The target is a thioredoxin from an unclassified cyanobacterium (Cyanobacteriota), a member of a family of small proteins that reduce disulfide bonds. The binder is an antibody Fv.

Target sequence: MSQVIHVDESNFPSVVVESDIPVVLDFYAPWCGPCRRLAPELDKLAVEFAGSVKIVKVNVDENSKLADAYQVRGLPTILFMKDGEVVDQHAGLLSLAQLRSYVLRLQ

Starting design: VH: QVQLVQSGSEVKKPGASVTVSCKASGYTFTDVLSHWVRQAPGQGLEWIGWIIISIGLTNYGQKFEDRVSMTRETSISTAYMELRSLRSDDTAVYYCLTTGFSSGKLFAYWGQGTLVTVSS VL: DIQMTQSPSTLSASVGDRVTITCRASQTVYNYLAWYQQKPGKAPNILIYKASNLYNGVPARFSGGGSGTEFTLTISGLQPDDFATYYCQQLYIAPFTFGQGTKVEIK

Folding the sequences together gives this model.
């Protein structure tokens, strides 16, 4: 069972904006090849940082207003968030090592 | 000291619109979620919708979706709720509720409330 | 919509009593549950967030418990200032519905 959390507009405020721990937010689509390659790395990250970081995914096909509001231009787009604020972001695939580096800077 | 100050009470006729404002001070306005909640006389609390202040994204309860608009003006730290096509059962006290996190801890503040009375 | 049901609707108690208010959700809201206190003619005040976290400045006699679909607010050693109406609210999925309220009255 993946510890990665799937959100839409209805639970985005509580899960992401008002999170009491940092959030890694992945904007993806099921048809996106690099997004599918990223998914297992996010699963590993979620286990590794359980309790200290939330790993969250938003399907852009179902949440276009949310993707637009964060100015998502390509997939995957990964936002690194703390206290409801975007601290860092990356467009495109990241390795687990790169993901760890971003997460540690959130702490 | 954190304050949310709402606009004054309003008396409206059915079919009119009302806009309630909620001015914030004492915190960073752009890092917050603003909710609107109402309470009819002698009744419980009813959630209307939210706005994410930083990005302007809104979500409304289905009951209100066709009649409500929530906006903000960050330069004056003010959130707004407009309710259109007013009916007598919209008579209520309308509250803004602002929530956010700072250093991992929640802050949650309510405005003082704005009575909107809808009568012919 | 997630229905929130509080019990009891009204509770008579004396200063010094231990009182417990129950809130039941129609489906899981995990720990996304807040408790509020409201006095006549006043805006509500938050007491508890994320089911069990005491809001800063709220007296330690207030405590929250539960998760999933069953939640409690407990006041240990009721004080004169505690005679009020109490509401739970789920904050998991919009619409962020409230319970119908519990009025705590002096016996």
């Amino acid at each position: 069972m993946s510890q990665v959390i799937h959100v839409d507009e209805s639970n985005f405020p509580s899960v992401v904006v008002e999170s009491d721990i940092p959030v890694v937010l992945d904007f993806y689509a099921p048809w996106c090849g690099p997004c599918r390659r990223l998914a297992p790395e996010l699963d590993k990250l979620a286990v590794e940082f359980a309790g200290s970081v939330k790993i969250v995914k938003v399907n852009v096909d179902e949440n276009s207003k949310l993707a637009d509001a964060y100015q998502v231009r390509g997939l995957p787009t990964i936002l690194f968030m703390k206290d409801g604020e975007v601290v860092d972001q990356h467009a495109g695939l990241l390795s687990l090592a790169q993901l760890r580096s971003y997460v540690l800077r959130l702490q | 000291q954190v304050q949310l100050v709402q606009s004054g009470s309003e008396v409206k006729k059915p079919g009119a619109s009302v806009t309630v404002s909620c001015k914030a001070s004492g915190y960073t306005f752009t890092d917050v979620l603003s909710h609107w909640v109402r309470q009819a006389p002698g009744q419980g609390l009813e959630w209307i919708g939210w706005i994410i202040i930083s990005i302007g994204l809104t979500n409304y309860g289905q009951k209100f979706e066709d009649r409500v608009s929530m906006t903000r003006e960050t330069s004056i730290s003010t959130a707004y709720m407009e309710l259109r096509s007013l009916r007598s059962d919209d008579t209520a006290v309308y509250y803004c509720l602002t929530t956010g996190f700072s250093s991992g801890k929640l802050f949650a503040y309510w405005g003082q409330g704005t009575l909107v009375t809808v009568s012919s | 919509d997630i229905q929130m049901t509080q019990s009891p609707s009204t509770l008579s108690a004396s200063v010094g009593d231990r009182v417990t208010i129950t809130c039941r959700a129609s489906q899981t809201v995990y720990n996304y549950l807040a408790w509020y206190q409201q006095k006549p003619g006043k805006a509500p005040n938050i007491l508890i967030y994320k089911a069990s976290n005491l809001y800063n400045g709220v007296p330690a006699r207030f405590s929250g418990g539960g998760s999933g679909t069953e939640f409690t607010l407990t006041i240990s050693g009721l004080q004169p200032d505690d005679f009020a109406t109490y509401y739970c609210q789920q904050l998991y999925i919009a619409p962020f519905t409230f319970g119908q309220g519990t009025k705590v009255e002096i016996k």

The site runs from Glu9 to Asp20, mostly through helix, and extends to a second helix carrying Lys65, Leu66, Ala69 and Tyr70, with Lys54, Asp83 and Glu85 nearby. Heavy-chain residues carry the prefix H:, light-chain residues L:, and target residues no prefix. Numbering is sequential along each chain. All structures and binding effects described here are predicted by computation, not measured at the bench.

At the start, H:Leu33, H:Trp50 and H:Ile52 cover Phe12, Pro13, Val17 and Glu18, while H:Ile55 and H:Leu57 lie on the second helix. CDR-H3 meets Glu18 and Asp20, L:Lys50 forms a salt bridge with Asp20, and the CDR-L3 backbone hydrogen-bonds to Ser10 and Ser14. Each step is compared with the reference, the best design up to that point.

The first step changes H:valine 32 to glycine and H:threonine 99 to arginine, and predicted affinity increases. H:Thr99 offers Glu18 a hydrogen bond, whereas the long, positive arginine lies against it and forms a salt bridge. Position H:32 has no lasting target contact in either form. Elsewhere, H:Leu33 picks up Val17 and H:Leu57 picks up Ala69. The salt bridge is the likely benefit, though the substitutions arrive together. This design becomes the reference.

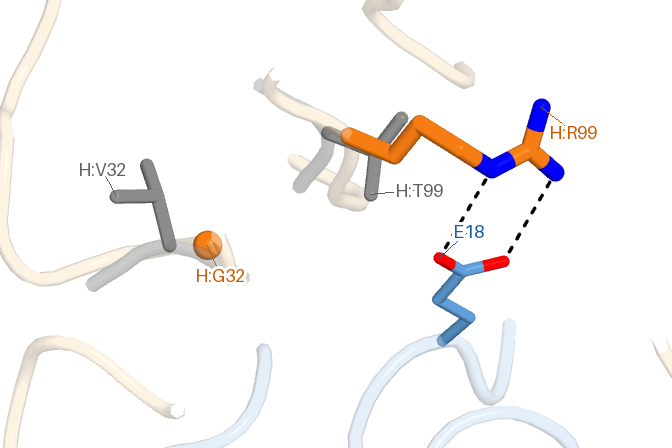
H:Threonine 99 to arginine and H:valine 32 to glycine near Glu18, with old side chains gray, new ones orange and target residues blue. Dashes in these pictures mark polar contacts in a single prediction; the text goes by what most predictions agree on, which may be fewer bonds.

Substituting H:phenylalanine 101 to isoleucine improves the modelled interface greatly. Isoleucine keeps the ring's contacts with Glu18, Ser19 and Asp20 and adds Asp83, which also gains a hydrogen bond from the backbone of H:Gly104. The smaller, branched side chain probably lets CDR-H3 settle closer to the target. The substitution is carried forward.

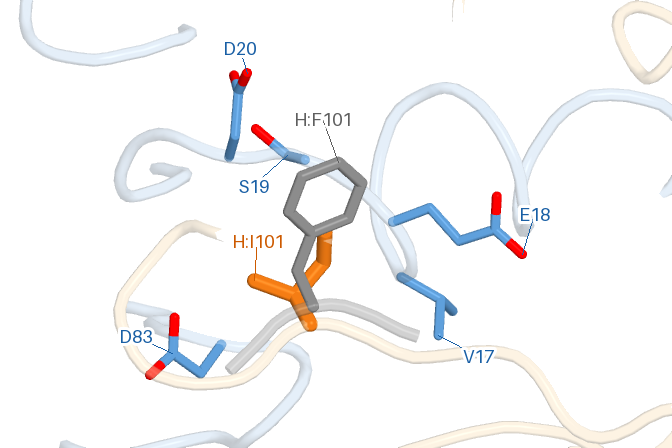
H:Phenylalanine 101 to isoleucine beside Val17, Glu18, Ser19, Asp20 and Asp83.

Reverting H:arginine 99 to threonine is predicted to be harmful. The salt bridge and packing at Glu18 give way to a hydrogen bond. Because nothing else is substituted, this step shows that the arginine itself contributes, presumably through its charge and reach. The reference keeps it.

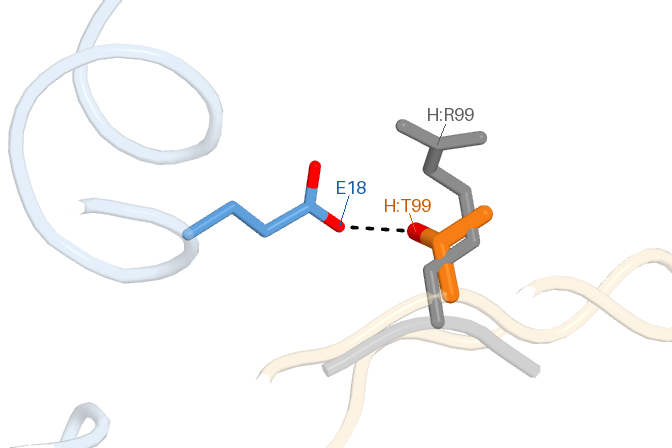
H:Arginine 99 to threonine next to Glu18.

The next step combines H:serine 102 to arginine, H:serine 103 to arginine, L:isoleucine 93 to valine and L:phenylalanine 96 to asparagine. The modelled interface improves, and all four enter the reference. The contacts do not explain the gain: H:102 still only grazes Asp83, H:103 keeps its backbone hydrogen bond there, L:93 stays marginal to Ser10 and Asn11, and L:96 loses its contact with Pro13. Added positive charge near an acidic surface may help.

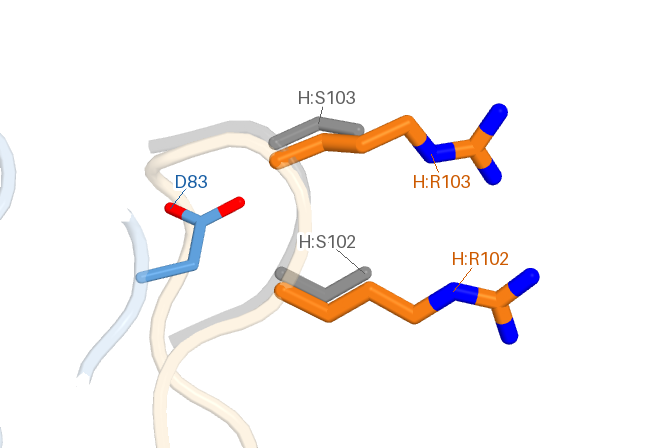
H:Serine 102 to arginine and H:serine 103 to arginine near Asp83.

With H:asparagine 59 to leucine, L:tyrosine 32 to glutamine, L:valine 93 to glutamate and L:alanine 94 to leucine, predicted affinity decreases sharply. H:Leu59 gains packing against Glu9, L:Gln32 still meets Ser14, and L:Glu93 only skims Ser10. However, L:Leu94 lacks alanine's backbone-to-backbone hydrogen bond with Ser10, and the backbone of L:Tyr92 loses its bond to Ser14. A displaced CDR-L3 is a plausible cause, though no single substitution can be blamed. The set is dropped.

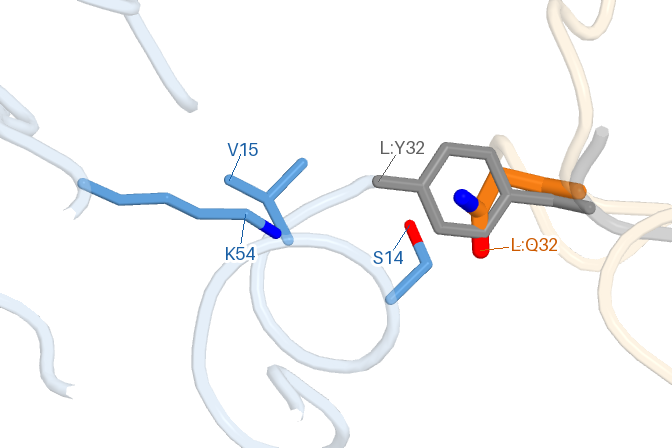
L:Tyrosine 32 to glutamine with Ser14, Val15 and Lys54.

Changing H:arginine 102 to glutamate is predicted to be harmless, with no clear gain either. Both residues sit at the fringe of Asp83. Since reversing the charge matters so little, the positive charge at H:102 is unlikely to account for the earlier improvement. The reference is unchanged.

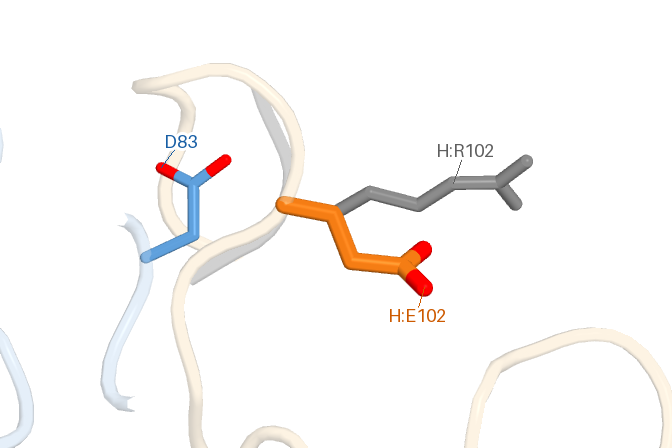
H:Arginine 102 to glutamate near Asp83.

When H:arginine 99 to lysine is paired with H:isoleucine 101 to asparagine, the modelled interface deteriorates. Lysine rests against Glu18 without forming the salt bridge, so a positive charge alone does not guarantee the pairing. The polar asparagine touches Asp20 in place of Asp83, and H:Gly104 loses its hydrogen bond to Asp83. Either loss could matter, and a new contact between H:Ile52 and Pro13 does not compensate. Neither substitution is kept.

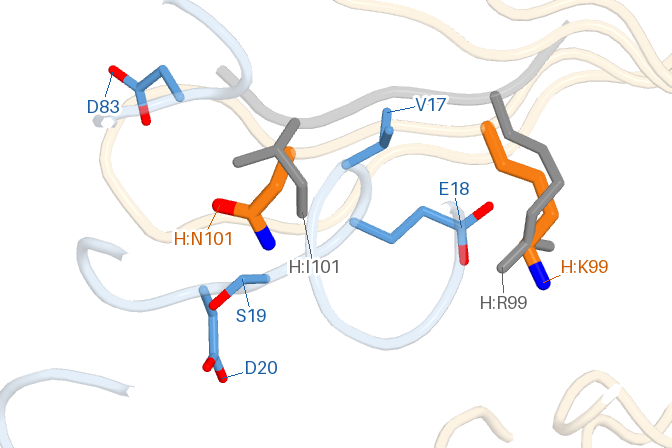
H:Isoleucine 101 to asparagine and H:arginine 99 to lysine beside Val17, Glu18, Ser19, Asp20 and Asp83.

H:Glycine 100 to arginine together with L:tyrosine 92 to arginine is predicted to be helpful, and the pair joins the reference. No new contact accounts for this. H:100 has no persistent target partner before or after, and L:92 bonds to Ser14 through its backbone in both forms. Longer-range attraction to the site's acidic residues is one possible reason.

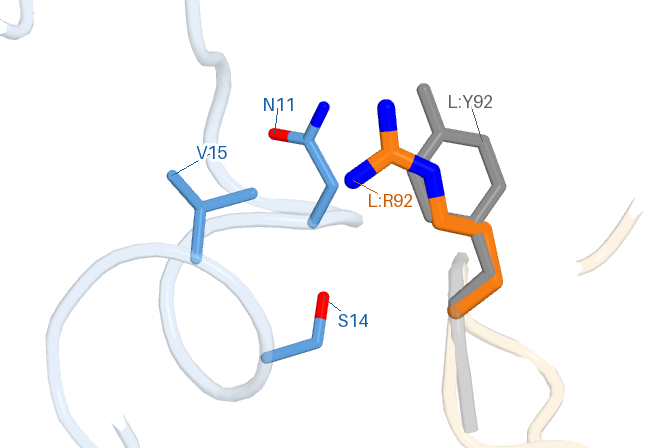
L:Tyrosine 92 to arginine near Asn11, Ser14 and Val15.

Predicted affinity holds about level after H:leucine 57 to methionine and L:arginine 92 to lysine. The flexible methionine adds Glu9 and Leu66 to leucine's contact with Lys65, and the backbone of H:Thr58 gains a hydrogen bond to Lys65. L:Lys92 preserves both the positive charge and the backbone bond to Ser14. The extra contacts bring no net benefit, and the reference stands.

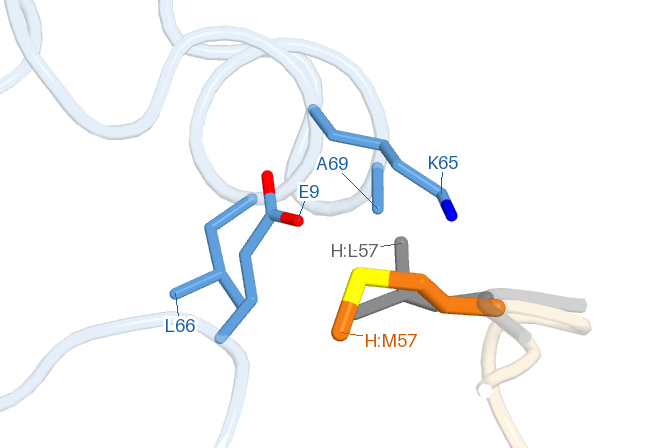
H:Leucine 57 to methionine among Glu9, Lys65, Leu66 and Ala69.

A step comprising H:leucine 57 to tryptophan, H:arginine 103 to serine, L:tyrosine 32 to isoleucine and L:alanine 94 to phenylalanine is predicted to be harmful. Tryptophan leaves Lys65 and spreads over Glu9, Phe12, Pro13, Leu66 and Ala69. L:Phe94 adds Glu9 while keeping its bond to Ser10, and H:103 and L:32 retain their partners. H:Leu33, meanwhile, loses Glu18. The bulky rings may shift the binder, or the lost charge may count. The set is discarded.

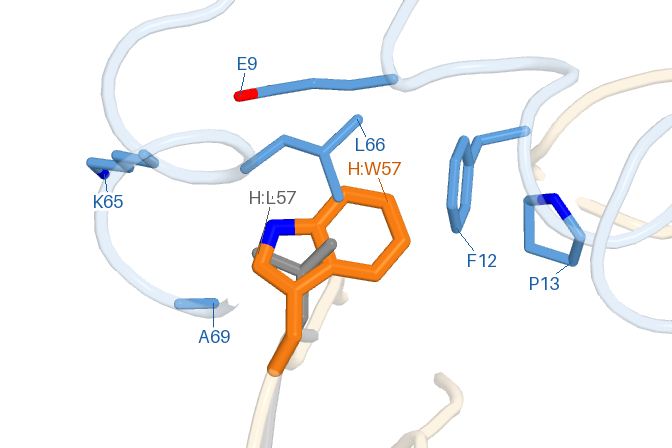
H:Leucine 57 to tryptophan with Glu9, Phe12, Pro13, Lys65, Leu66 and Ala69.

Following H:isoleucine 55 to phenylalanine and L:valine 93 to glutamine, predicted affinity decreases. Phenylalanine covers Ala69 and Tyr70 as isoleucine does, and glutamine makes fuller contact with Ser10 and Asn11 than valine. H:Ile52, however, comes away from Phe12, which suggests that the larger ring may disturb neighbouring hydrophobic packing. The reference stays as it is.

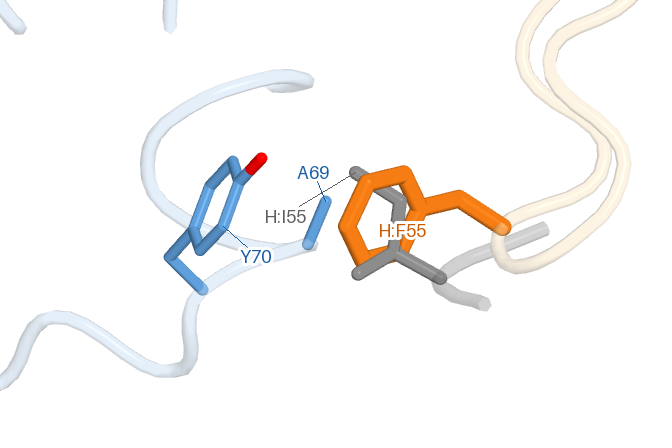
H:Isoleucine 55 to phenylalanine against Ala69 and Tyr70.

H:Leucine 33 to isoleucine with H:isoleucine 101 to methionine leaves the modelled interface about as good as before. H:Ile33 holds Pro13 and Val17 but gives up Glu18, while H:Met101 keeps Glu18 and Asp83 and adds Asp20. Both positions appear to tolerate another nonaromatic hydrophobic residue, unless the effects cancel. The pair is not adopted.

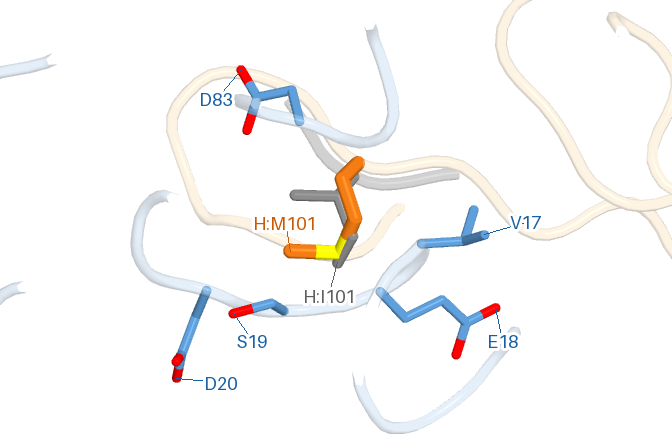
H:Isoleucine 101 to methionine beside Val17, Glu18, Ser19, Asp20 and Asp83.

The modelled interface deteriorates with H:leucine 33 to phenylalanine and H:asparagine 59 to methionine. Phenylalanine meets Pro13, Val17 and Glu18 just as leucine does, and methionine lies against Glu9 and Ser10, which asparagine only brushes. The contacts give no clear reason for the decline. Crowding at H:33, or a nonpolar group against polar residues at H:59, could be responsible. Both are left out.

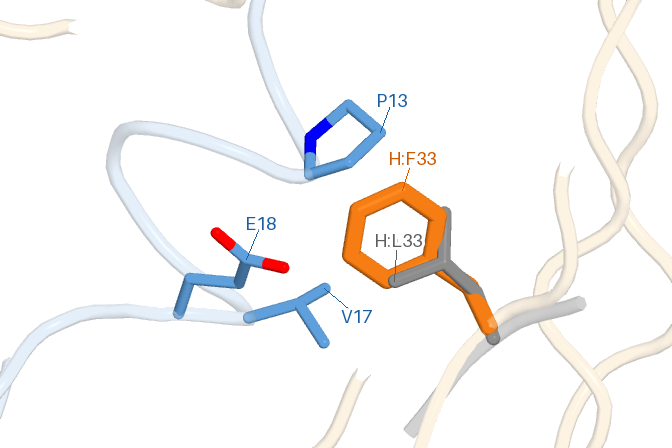
H:Leucine 33 to phenylalanine with Pro13, Val17 and Glu18.

Combining H:aspartate 31 to glutamate, H:tryptophan 50 to tyrosine, H:leucine 106 to isoleucine and L:alanine 94 to aspartate is predicted to be very harmful. H:31 remains a negative charge close to Glu85, and H:106 stays peripheral to Glu18. H:Tyr50 keeps Pro13 and gains a hydrogen bond to the Glu9 backbone, but H:Ile55 loses Ala69. L:Asp94 retains its contacts with Ser10, yet brings an acid near Glu9. That charge and the smaller ring at H:50 are both candidate causes, and the set is rejected.

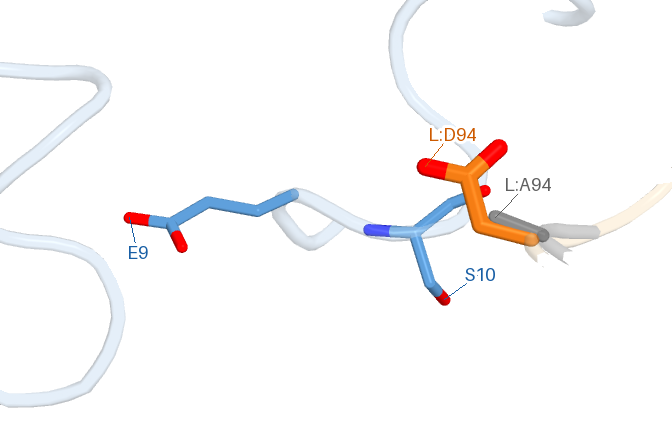
L:Alanine 94 to aspartate near Glu9 and Ser10.

On its own, H:leucine 57 to isoleucine is predicted to be neutral. Isoleucine keeps Lys65 and adds Ala69, while H:Trp50 gains Glu9 and H:Ile52 gains Pro13. As with methionine, a similarly sized hydrophobic residue seems to fit without offering an advantage. Leucine remains in the reference.

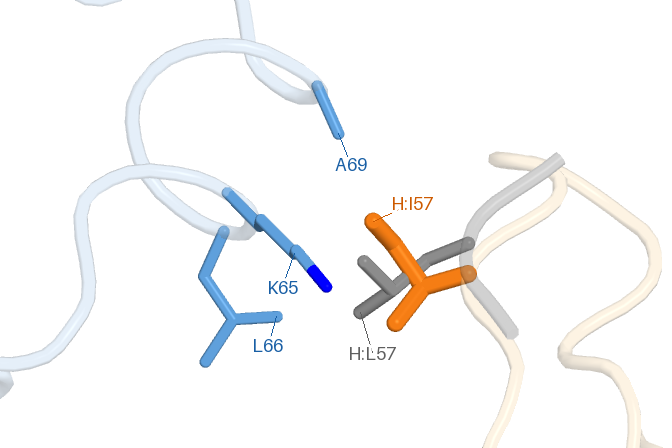
H:Leucine 57 to isoleucine beside Lys65, Leu66 and Ala69.

Made singly, H:aspartate 31 to glutamate leaves predicted affinity essentially unchanged. Either acid places a like charge near Glu85, so the mismatch persists. This substitution is therefore unlikely to explain the large decline in the earlier combination. It is not carried forward.

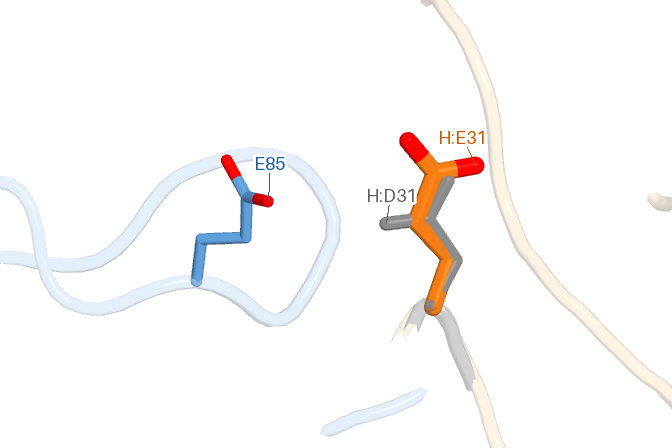
H:Aspartate 31 to glutamate near Glu85.

The substitution L:valine 93 to glycine is predicted to be harmless. Both residues have only faint contact with Ser10 and Asn11, so removing the side chain apparently costs little. The backbone of L:Ala94 gains a further hydrogen bond to Ser10, without overall benefit, and the reference keeps valine.

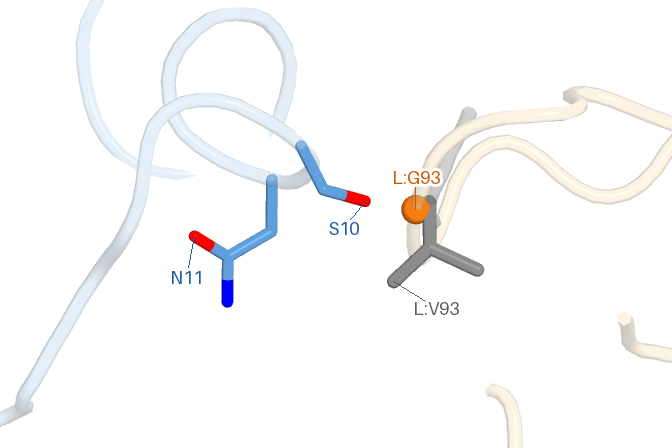
L:Valine 93 to glycine near Ser10 and Asn11.

With H:arginine 99 to glutamate and L:alanine 94 to lysine, the modelled interface deteriorates severely. The salt bridge to Glu18 is replaced by a close pair of negative charges. L:Lys94 still touches Ser10 but loses the backbone-to-backbone bond, and L:Arg92 loses its bond to Ser14. H:Thr58 gains a backbone bond to Lys65, but repulsion and a loosened CDR-L3 probably outweigh it. Neither substitution is retained.

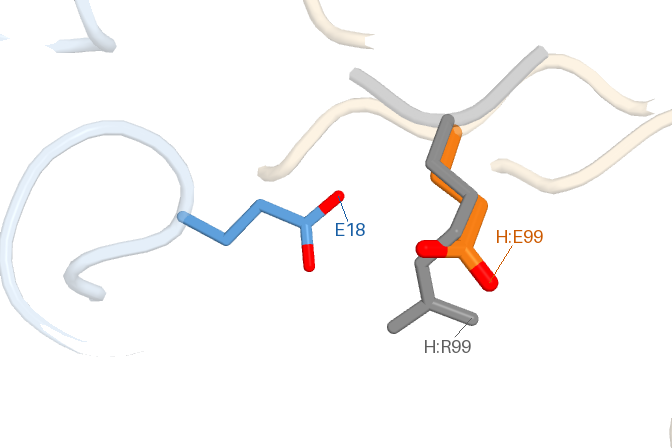
H:Arginine 99 to glutamate next to Glu18.

The best design overall is the reference established at the eighth step. It differs from the start by H:Gly32, H:Arg99, H:Arg100, H:Ile101, H:Arg102, H:Arg103, L:Arg92, L:Val93 and L:Asn96. Its predicted affinity is far higher than that of the starting design, and its interface is modelled with confidence.

Final design: VH: QVQLVQSGSEVKKPGASVTVSCKASGYTFTDGLSHWVRQAPGQGLEWIGWIIISIGLTNYGQKFEDRVSMTRETSISTAYMELRSLRSDDTAVYYCLTRRIRRGKLFAYWGQGTLVTVSS VL: DIQMTQSPSTLSASVGDRVTITCRASQTVYNYLAWYQQKPGKAPNILIYKASNLYNGVPARFSGGGSGTEFTLTISGLQPDDFATYYCQQLRVAPNTFGQGTKVEIK

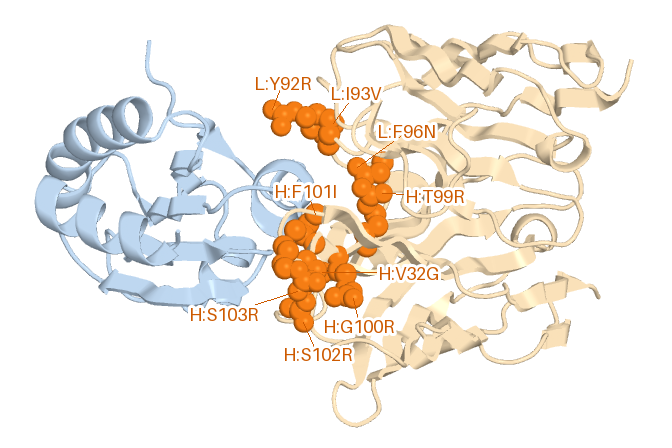
The whole final complex, with the target pale blue, the binder pale orange and side chains that differ from the start as orange spheres.

Against this thioredoxin, the predictions most clearly favor arginine at H:99, paired with Glu18, and a nonaromatic hydrophobic residue at H:101, preferably isoleucine, with the CDR-H3 backbone bonded to Asp83. L:Lys50 complements Asp20 in the best design. Additional arginines accompany improvements, although their individual roles are unresolved and H:102 accepts either charge.

Over Phe12, Pro13, Val17 and the second helix, the predictions favor retaining H:Trp50 and medium-sized aliphatic residues at H:33, H:52, H:55 and H:57. They also favor keeping alanine at L:94 and tyrosine at L:32, with CDR-L3 holding Ser10 and Ser14 through its backbone. An acid facing Glu18, loss of those backbone bonds, and aromatic replacements at H:33, H:55 or H:57 are best avoided, though each occurs only alongside other substitutions. Matching charge and preserving backbone hydrogen bonds appear to matter more here than touching more of the target.